Researcher: The surface in question is a patch of helices, loops and strand, with both nonpolar and polar side chains, on EthD, an ethyl tert-butyl ether degradation protein from Microbacteriaceae. The binder is a nanobody, numbered sequentially along its chain.

Target: MNAGVPTGEVIIAFLNAVEGKEDEFNQWYTEQHLPEVVRLDGILAARRYALPAALRGHLPYSYATIYEIEGSAAEAMQRIHTAEYESHSDALDVSSMLMSPFEPFGVAVLPR

Starting nanobody: EVQLVESGGGLVQAGGSLRLSCVASGIKLNAGPVAWYRQPPGNERDWVATILLGSTYYADSVKGRFTVSRDNAKNTLYLQMNSLEPEDTATYYCWDGLYFIWGQGTLVTVSS

Computed backbone of the complex, before any changes:
Amino acid sequence: MNAGVPTGEVIIAFLNAVEGKEDEFNQWYTEQHLPEVVRLDGILAARRYALPAALRGHLPYSYATIYEIEGSAAEAMQRIHTAEYESHSDALDVSSMLMSPFEPFGVAVLPR
Amino acid sequence: EVQLVESGGGLVQAGGSLRLSCVASGIKLNAGPVAWYRQPPGNERDWVATILLGSTYYADSVKGRFTVSRDNAKNTLYLQMNSLEPEDTATYYCWDGLYFIWGQGTLVTVSS
């Protein structure tokens, strides 16, 4: 049992909001976009992360999302990118966004 | 073999139009974000347009003049460039955000 440790493939995204639109971006992404994404086949969960305020401006990304995947993350990427979404936002900075599938590498390392 | 091959560049008068193509082999362009970038002579590579999550996004400098599109059956990304200005002179590159690969580029020269 690997409570709290993903055992399958994941998708990791690194994101910024368009300058001055962080509230709009965060509201849209959390309340509208991610609920649509997790209904797609093979998406088990999505969890958002934010850089602590003190680190913003020192690293190239302010936000991250980890998607837990059932089956192939590469196929899930296709479903995410070809789905028809009801909501949109101009507040996501698409020029700096990275999004990539990852496969498990080795076994989980747990505390004794 | 994974490749992105751009074509359609050339010399054009200001106010003119060009359509660029980027044909992918060895990968599918609908599995992640895809984009056009450009590198003006002696400058860094700048973002132009992206297809992400079923939507299109544009740099402010090209909005209303350029249109990005994708034909999944032909595995081809397009950039329709209208109302070209001398400042659009650059080598244009196709980019795939799943595999993080670039094409070789196609030169666009806009004369006064």

Modeller: Every structure and binding outcome here comes from a prediction model, not from measurement. The starting nanobody, our current lead, has no reliable pose on the target.

Researcher: The first round changes the binder's leucine 52 to tryptophan in CDR2, with no known contacts to go on. What is the verdict?

Modeller: Predicted to be detrimental. The variant has no reliable pose either, so contacts cannot explain it.

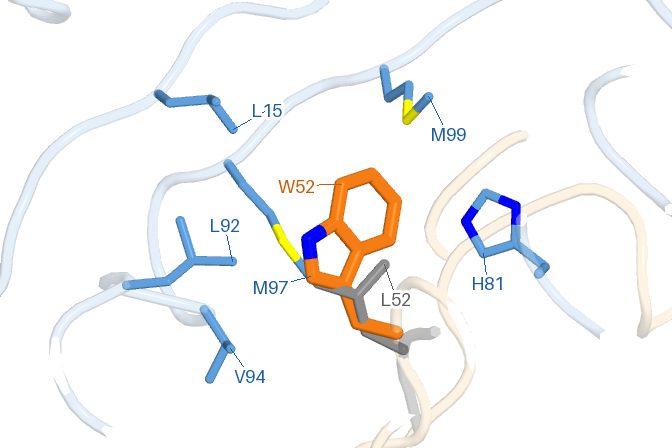
Leucine 52 to tryptophan near target His81, Val94 and Met97, with the old side chain gray, the new one orange and target residues blue. Here and below, any dashes link polar atoms that lie close in one sampled model; the discussion ignores those that don't recur across predictions.

Researcher: In what direction, if any, would alanine 31 to glycine, in the equally unplaced CDR1, move binding?

Modeller: Predicted binding stays about where it is. Removing the methyl group leaves the pose unresolved, and we keep the starting design.

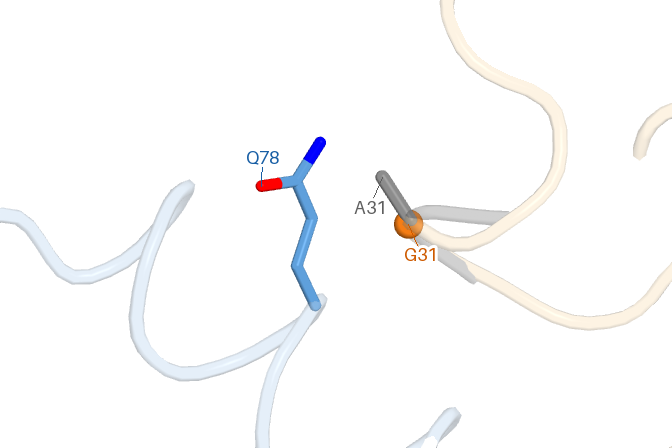
Alanine 31 to glycine beside target Gln78.

Researcher: Leu53 in CDR2 has no dependable contacts either. Would leucine 53 to phenylalanine make binding worse or better?

Modeller: Far better in the prediction, and this becomes the current lead. A pose emerges with the ring among the target's His33, Ile80, His81, Tyr85, Leu92, Met97 and Met99. A flat, nonpolar ring suits that aromatic and aliphatic pocket, and probably anchors the loop.

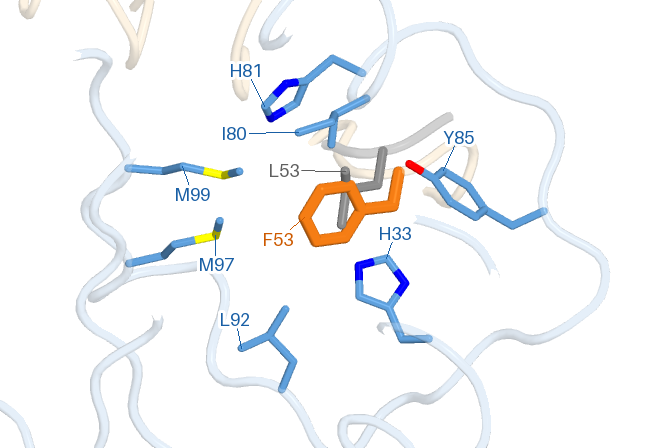
Leucine 53 to phenylalanine among target His33, His81, Tyr85 and Met99.

Researcher: The binder's Tyr57 in CDR2 lies against target Val94 and hydrogen-bonds to the Ser89 backbone. Does binding get worse or better with tyrosine 57 to aspartate?

Modeller: Worse, the model suggests. Both contacts go, and the new carboxylate sits near target Asp90, where like charges probably repel. Binder Pro33 gains some packing, but Trp47 and Leu52 lose some.

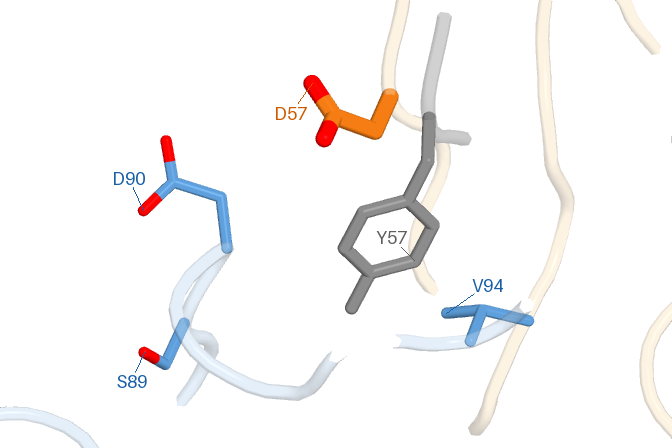
Tyrosine 57 to aspartate with target Ser89, Asp90 and Val94.

Researcher: In CDR1, Asn30 touches target Gln78 and Thr82 and hydrogen-bonds to Gln78. Does asparagine 30 to leucine leave binding unchanged?

Modeller: No, predicted binding goes down. Leucine reaches both residues but cannot form the hydrogen bond, and binder Ala31 stops packing against Gln78. Leucine's shape may offer too little in return.

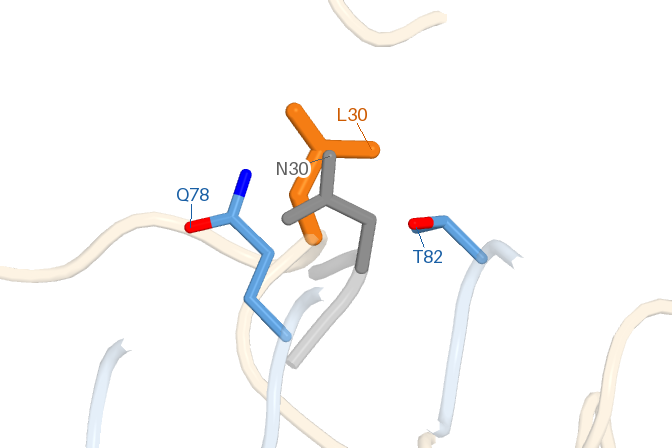
Asparagine 30 to leucine beside target Gln78 and Thr82.

Researcher: Gly32 in CDR1 only grazes target His81. What is the verdict on glycine 32 to alanine?

Modeller: Detrimental, as modelled. Alanine brushes target Met77 and His81, while the hydrogen bonds from binder Asn30 and Tyr57 disappear. The loop may need glycine's small size or backbone freedom to sit properly.

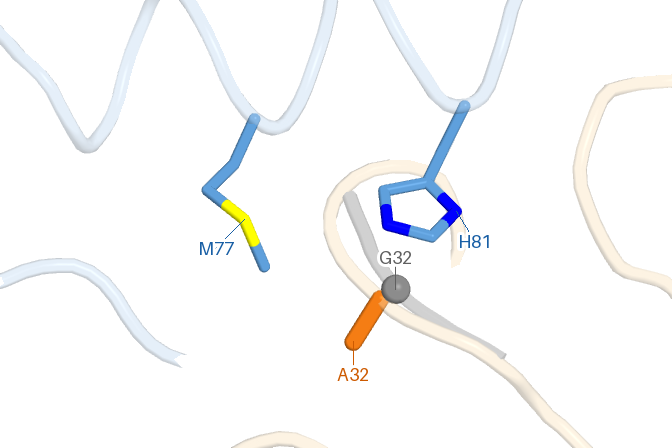
Glycine 32 to alanine near target Met77 and His81.

Researcher: In the current lead, Leu52 rests on target Val94 and Met97. Which way, if any, would leucine 52 to serine move binding?

Modeller: Sharply downward in the prediction, and the pose becomes uncertain. A polar hydroxyl is plausibly a poor match for those greasy neighbours.

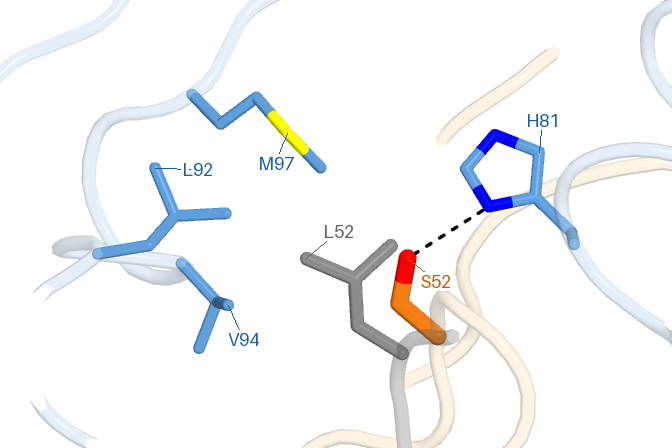
Leucine 52 to serine near target Val94 and Met97.

Researcher: Starting from the same leucine against target Val94 and Met97, would leucine 52 to tyrosine be worse or better?

Modeller: Far worse for predicted binding, again without a trustworthy pose. Since tryptophan also fared poorly, I suspect there is too little room for an aromatic ring.

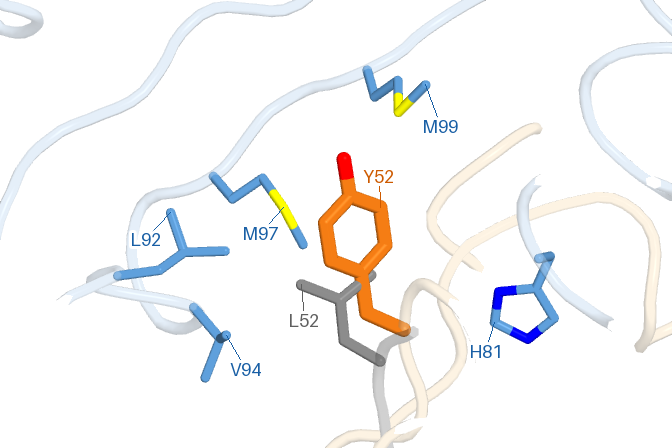
Leucine 52 to tyrosine near target His81, Val94 and Met97.

Researcher: In CDR3, Gly97 skims target Met99 and Leu98 packs against target Pro101. How does binding fare with glycine 97 to aspartate plus leucine 98 to phenylalanine?

Modeller: Much worse, the model says, with no settled pose. A charge beside the nonpolar strand could be costly, as could the larger ring, but this round cannot separate them.

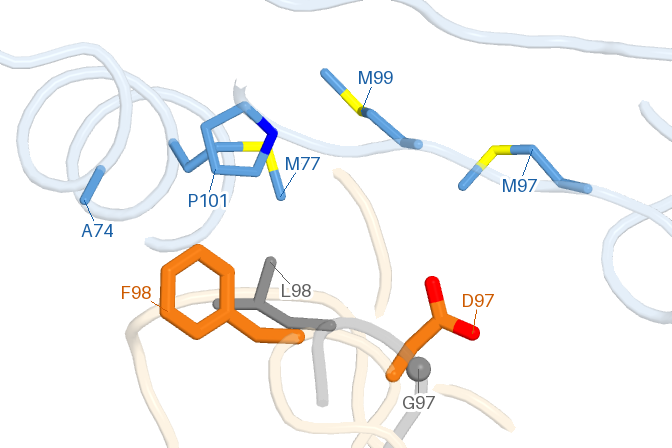
Glycine 97 to aspartate and leucine 98 to phenylalanine near target Met77, Met99 and Pro101.

Researcher: Gly54 in CDR2 lightly touches target His88, and Tyr57 still contacts target Ser89 and Val94. Does glycine 54 to glutamate with tyrosine 57 to tryptophan leave binding unchanged?

Modeller: No, predicted binding falls steeply and the nanobody can no longer be placed reliably. Both mutations add bulk and one adds charge, so either might unseat CDR2.

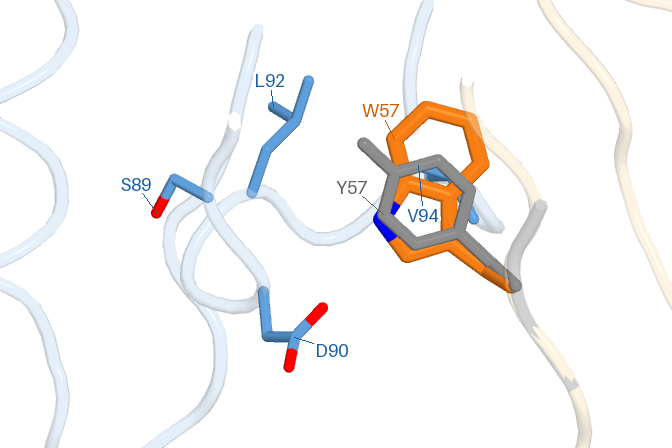
Tyrosine 57 to tryptophan, laid onto the earlier design's pose, near target Ser89, Asp90 and Val94.

Researcher: Leu52 is still against target Val94 and Met97. What is the verdict on leucine 52 to alanine?

Modeller: Predicted to be beneficial, so it joins Phe53 in the current lead. Alanine makes only faint contact with target His81 and Met97, but the backbones of binder Phe53 and Gly54 now hydrogen-bond to His81, and binder Pro33 packs on Met97. Those gains apparently outweigh losing Ala31's packing and Tyr57's hydrogen bond. A small side chain probably lets the loop settle closer, provided it is nonpolar, unlike serine.

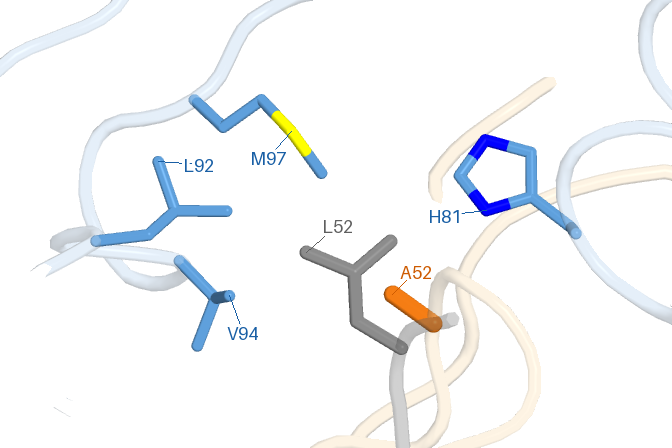
Leucine 52 to alanine near target His81, Val94 and Met97.

Researcher: Asn30 retains its contacts with target Gln78 and Thr82, hydrogen bond included, and Ala31 grazes target Met77 and Gln78. In what direction would asparagine 30 to isoleucine with alanine 31 to glycine move binding?

Modeller: Upward in the prediction, and both carry into the current lead. Isoleucine packs on Gln78 and Thr82 without the hydrogen bond, so that bond is dispensable here. Glycine brushes target Ala74, Met77 and Gln78. Isoleucine's branching may fit better than leucine's, or glycine may relax the loop. Neither gets sole credit, since glycine alone appeared only in a design lacking a clear pose.

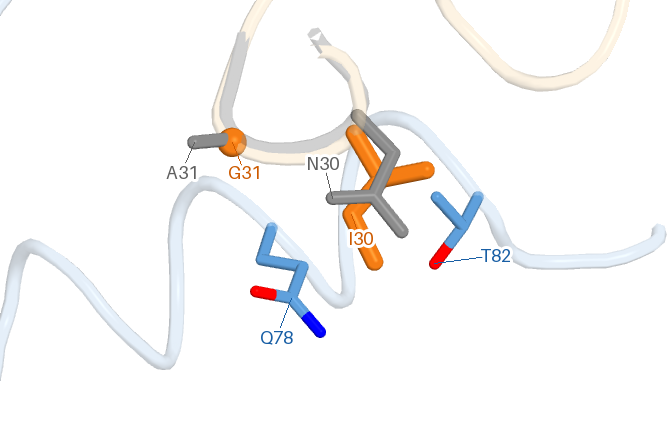
Asparagine 30 to isoleucine and alanine 31 to glycine beside target Gln78 and Thr82.

Researcher: Gly32 now skims target Met77 and His81, and Ala52 skims target His81 and Met97. Would glycine 32 to proline with alanine 52 to methionine make binding worse or better?

Modeller: Far worse, as computed. Methionine packs on target His81, Val94 and Met97, and binder Phe53 gains a backbone-to-backbone bond with His81. But proline just grazes target Gln78, binder Ile30 loses its packing, and Pro33 leaves Met97. Proline may distort CDR1, or methionine may wedge it away.

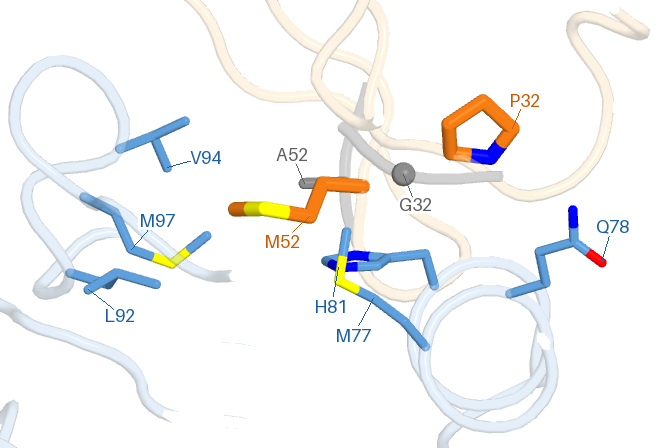
Glycine 32 to proline and alanine 52 to methionine near target Gln78, His81, Val94 and Met97.

Researcher: Phe53 occupies the target pocket around His33, Tyr85 and Met99, with its backbone bonded to His81. Does binding get worse or better with phenylalanine 53 to tryptophan?

Modeller: Much worse in the model. Tryptophan touches the same residues and keeps the hydrogen bond, so the contacts do not explain it. The larger ring may strain the fit.

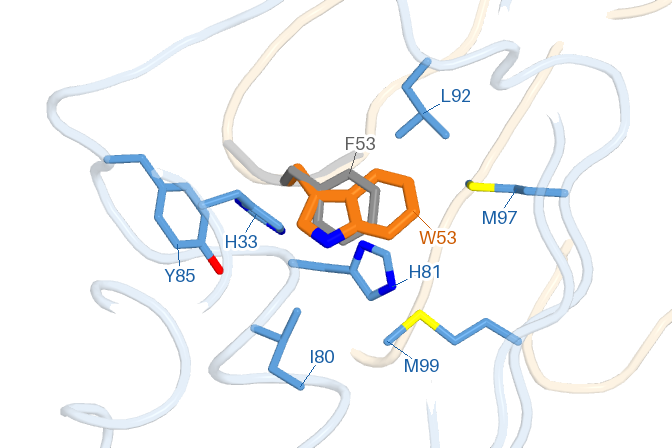
Phenylalanine 53 to tryptophan among target His33, His81, Tyr85 and Met99.

Researcher: Given Gly32's faint contact with target Met77 and His81, does glycine 32 to glutamine leave binding unchanged?

Modeller: No, it is expected to go down. Glutamine adds no new partners, and binder Phe53 loses touch with target Tyr85. As with alanine, a side chain here seems to disturb contacts elsewhere.

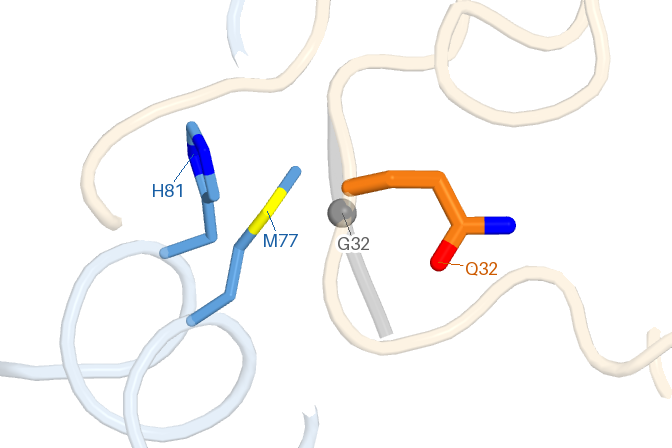
Glycine 32 to glutamine near target Met77 and His81.

Researcher: The binder's Pro33 in CDR1 sits against target His81 and Met97. What is the verdict on proline 33 to glutamate?

Modeller: Strongly detrimental in the prediction. Glutamate only brushes target His81, Val94 and Met97. Although binder Phe53 gains a backbone-to-backbone bond with His81, it loses target Tyr85, while Ile30 loses Thr82 and Trp47 loses Val94. A flexible, charged side chain probably cannot replace a rigid, nonpolar ring on this surface.

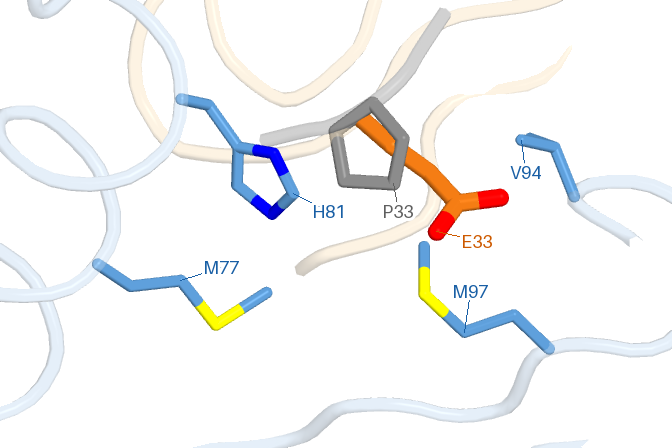
Proline 33 to glutamate near target His81, Val94 and Met97.

Researcher: Gly54 shares a backbone-to-backbone hydrogen bond with target His81. Which way, if any, would glycine 54 to glutamine move binding?

Modeller: Far downward, the model predicts, leaving no dependable pose. This close approach may require glycine's size or backbone angles, which would also fit the earlier variant containing glutamate here.

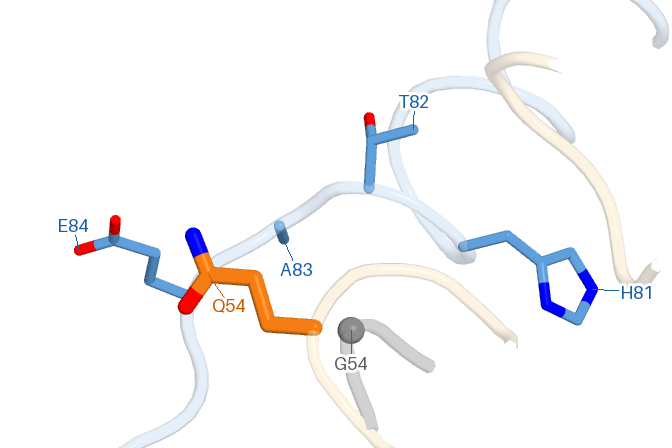
Glycine 54 to glutamine, laid onto the earlier design's pose, near target His81, Thr82, Ala83 and Glu84.

Researcher: With Phe53 still filling its pocket and bonded to target His81, would phenylalanine 53 to leucine make binding worse or better?

Modeller: Neither: predicted binding is about the same, so the current lead keeps phenylalanine. Leucine packs only on target His33 and His81 but preserves the backbone bond. The ring mattered greatly in the starting sequence; perhaps the mutations at 30, 31 and 52 now stabilize the pose enough for leucine to serve.

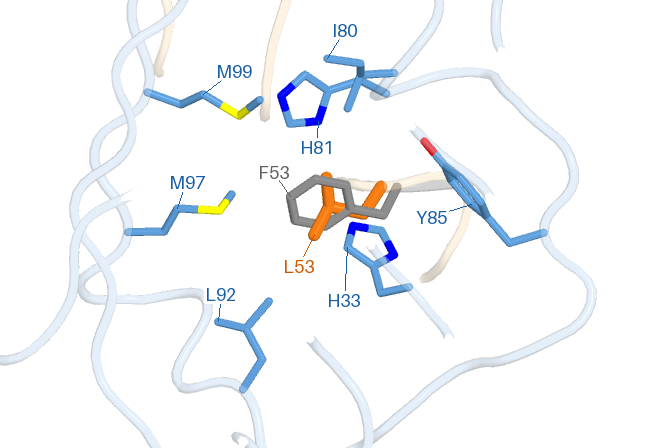
Phenylalanine 53 to leucine among target His33, His81, Tyr85 and Met99.

Researcher: Which design comes out best overall?

Modeller: The one with Ile30, Gly31, Ala52 and Phe53. It is predicted to bind far better than the start, with a confidently modelled interface.

Final nanobody: EVQLVESGGGLVQAGGSLRLSCVASGIKLIGGPVAWYRQPPGNERDWVATIAFGSTYYADSVKGRFTVSRDNAKNTLYLQMNSLEPEDTATYYCWDGLYFIWGQGTLVTVSS

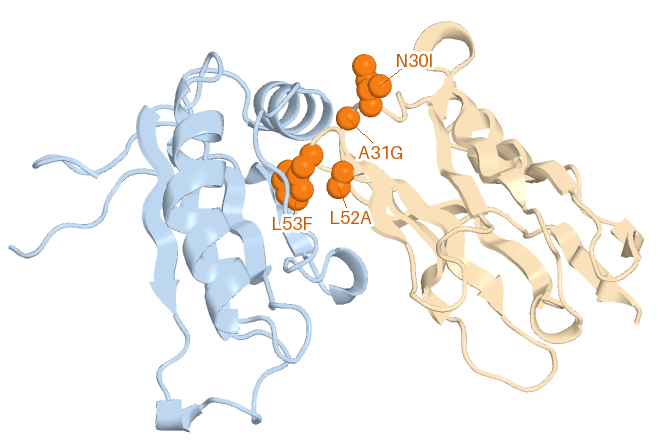
The whole final complex, with the target pale blue, the binder pale orange and side chains that differ from the start as orange spheres.

Researcher: So what does this target want from a binder?

Modeller: The predictions favor CDR2 held close to target His81 by backbone hydrogen bonds, with small, nonpolar alanine at binder position 52 and glycine at 54. Position 53 needs a medium-sized hydrophobic side chain in the neighbouring pocket: phenylalanine, or leucine once the other favorable mutations are present.

In CDR1, they favor Ile30 paired with Gly31 by target Gln78 and Thr82, glycine at 32, and Pro33 against target His81 and Met97. Around that core, binder Trp47, Thr50 and Tyr57 cover target Val94, and Ser55 hydrogen-bonds to target His88. In CDR3, binder Leu98 meets target Met77 and Pro101, and Phe100 meets the target's own Leu98. Trp47, Thr50, Ser55 and Phe100 are never varied, so their preferences remain open.

The predictions disfavor serine or aromatic rings at 52, tryptophan at 53, the side chains tried at 32 and 54, and negative charge at 33 or at 57 near target Asp90. A close fit appears to matter more than added bulk.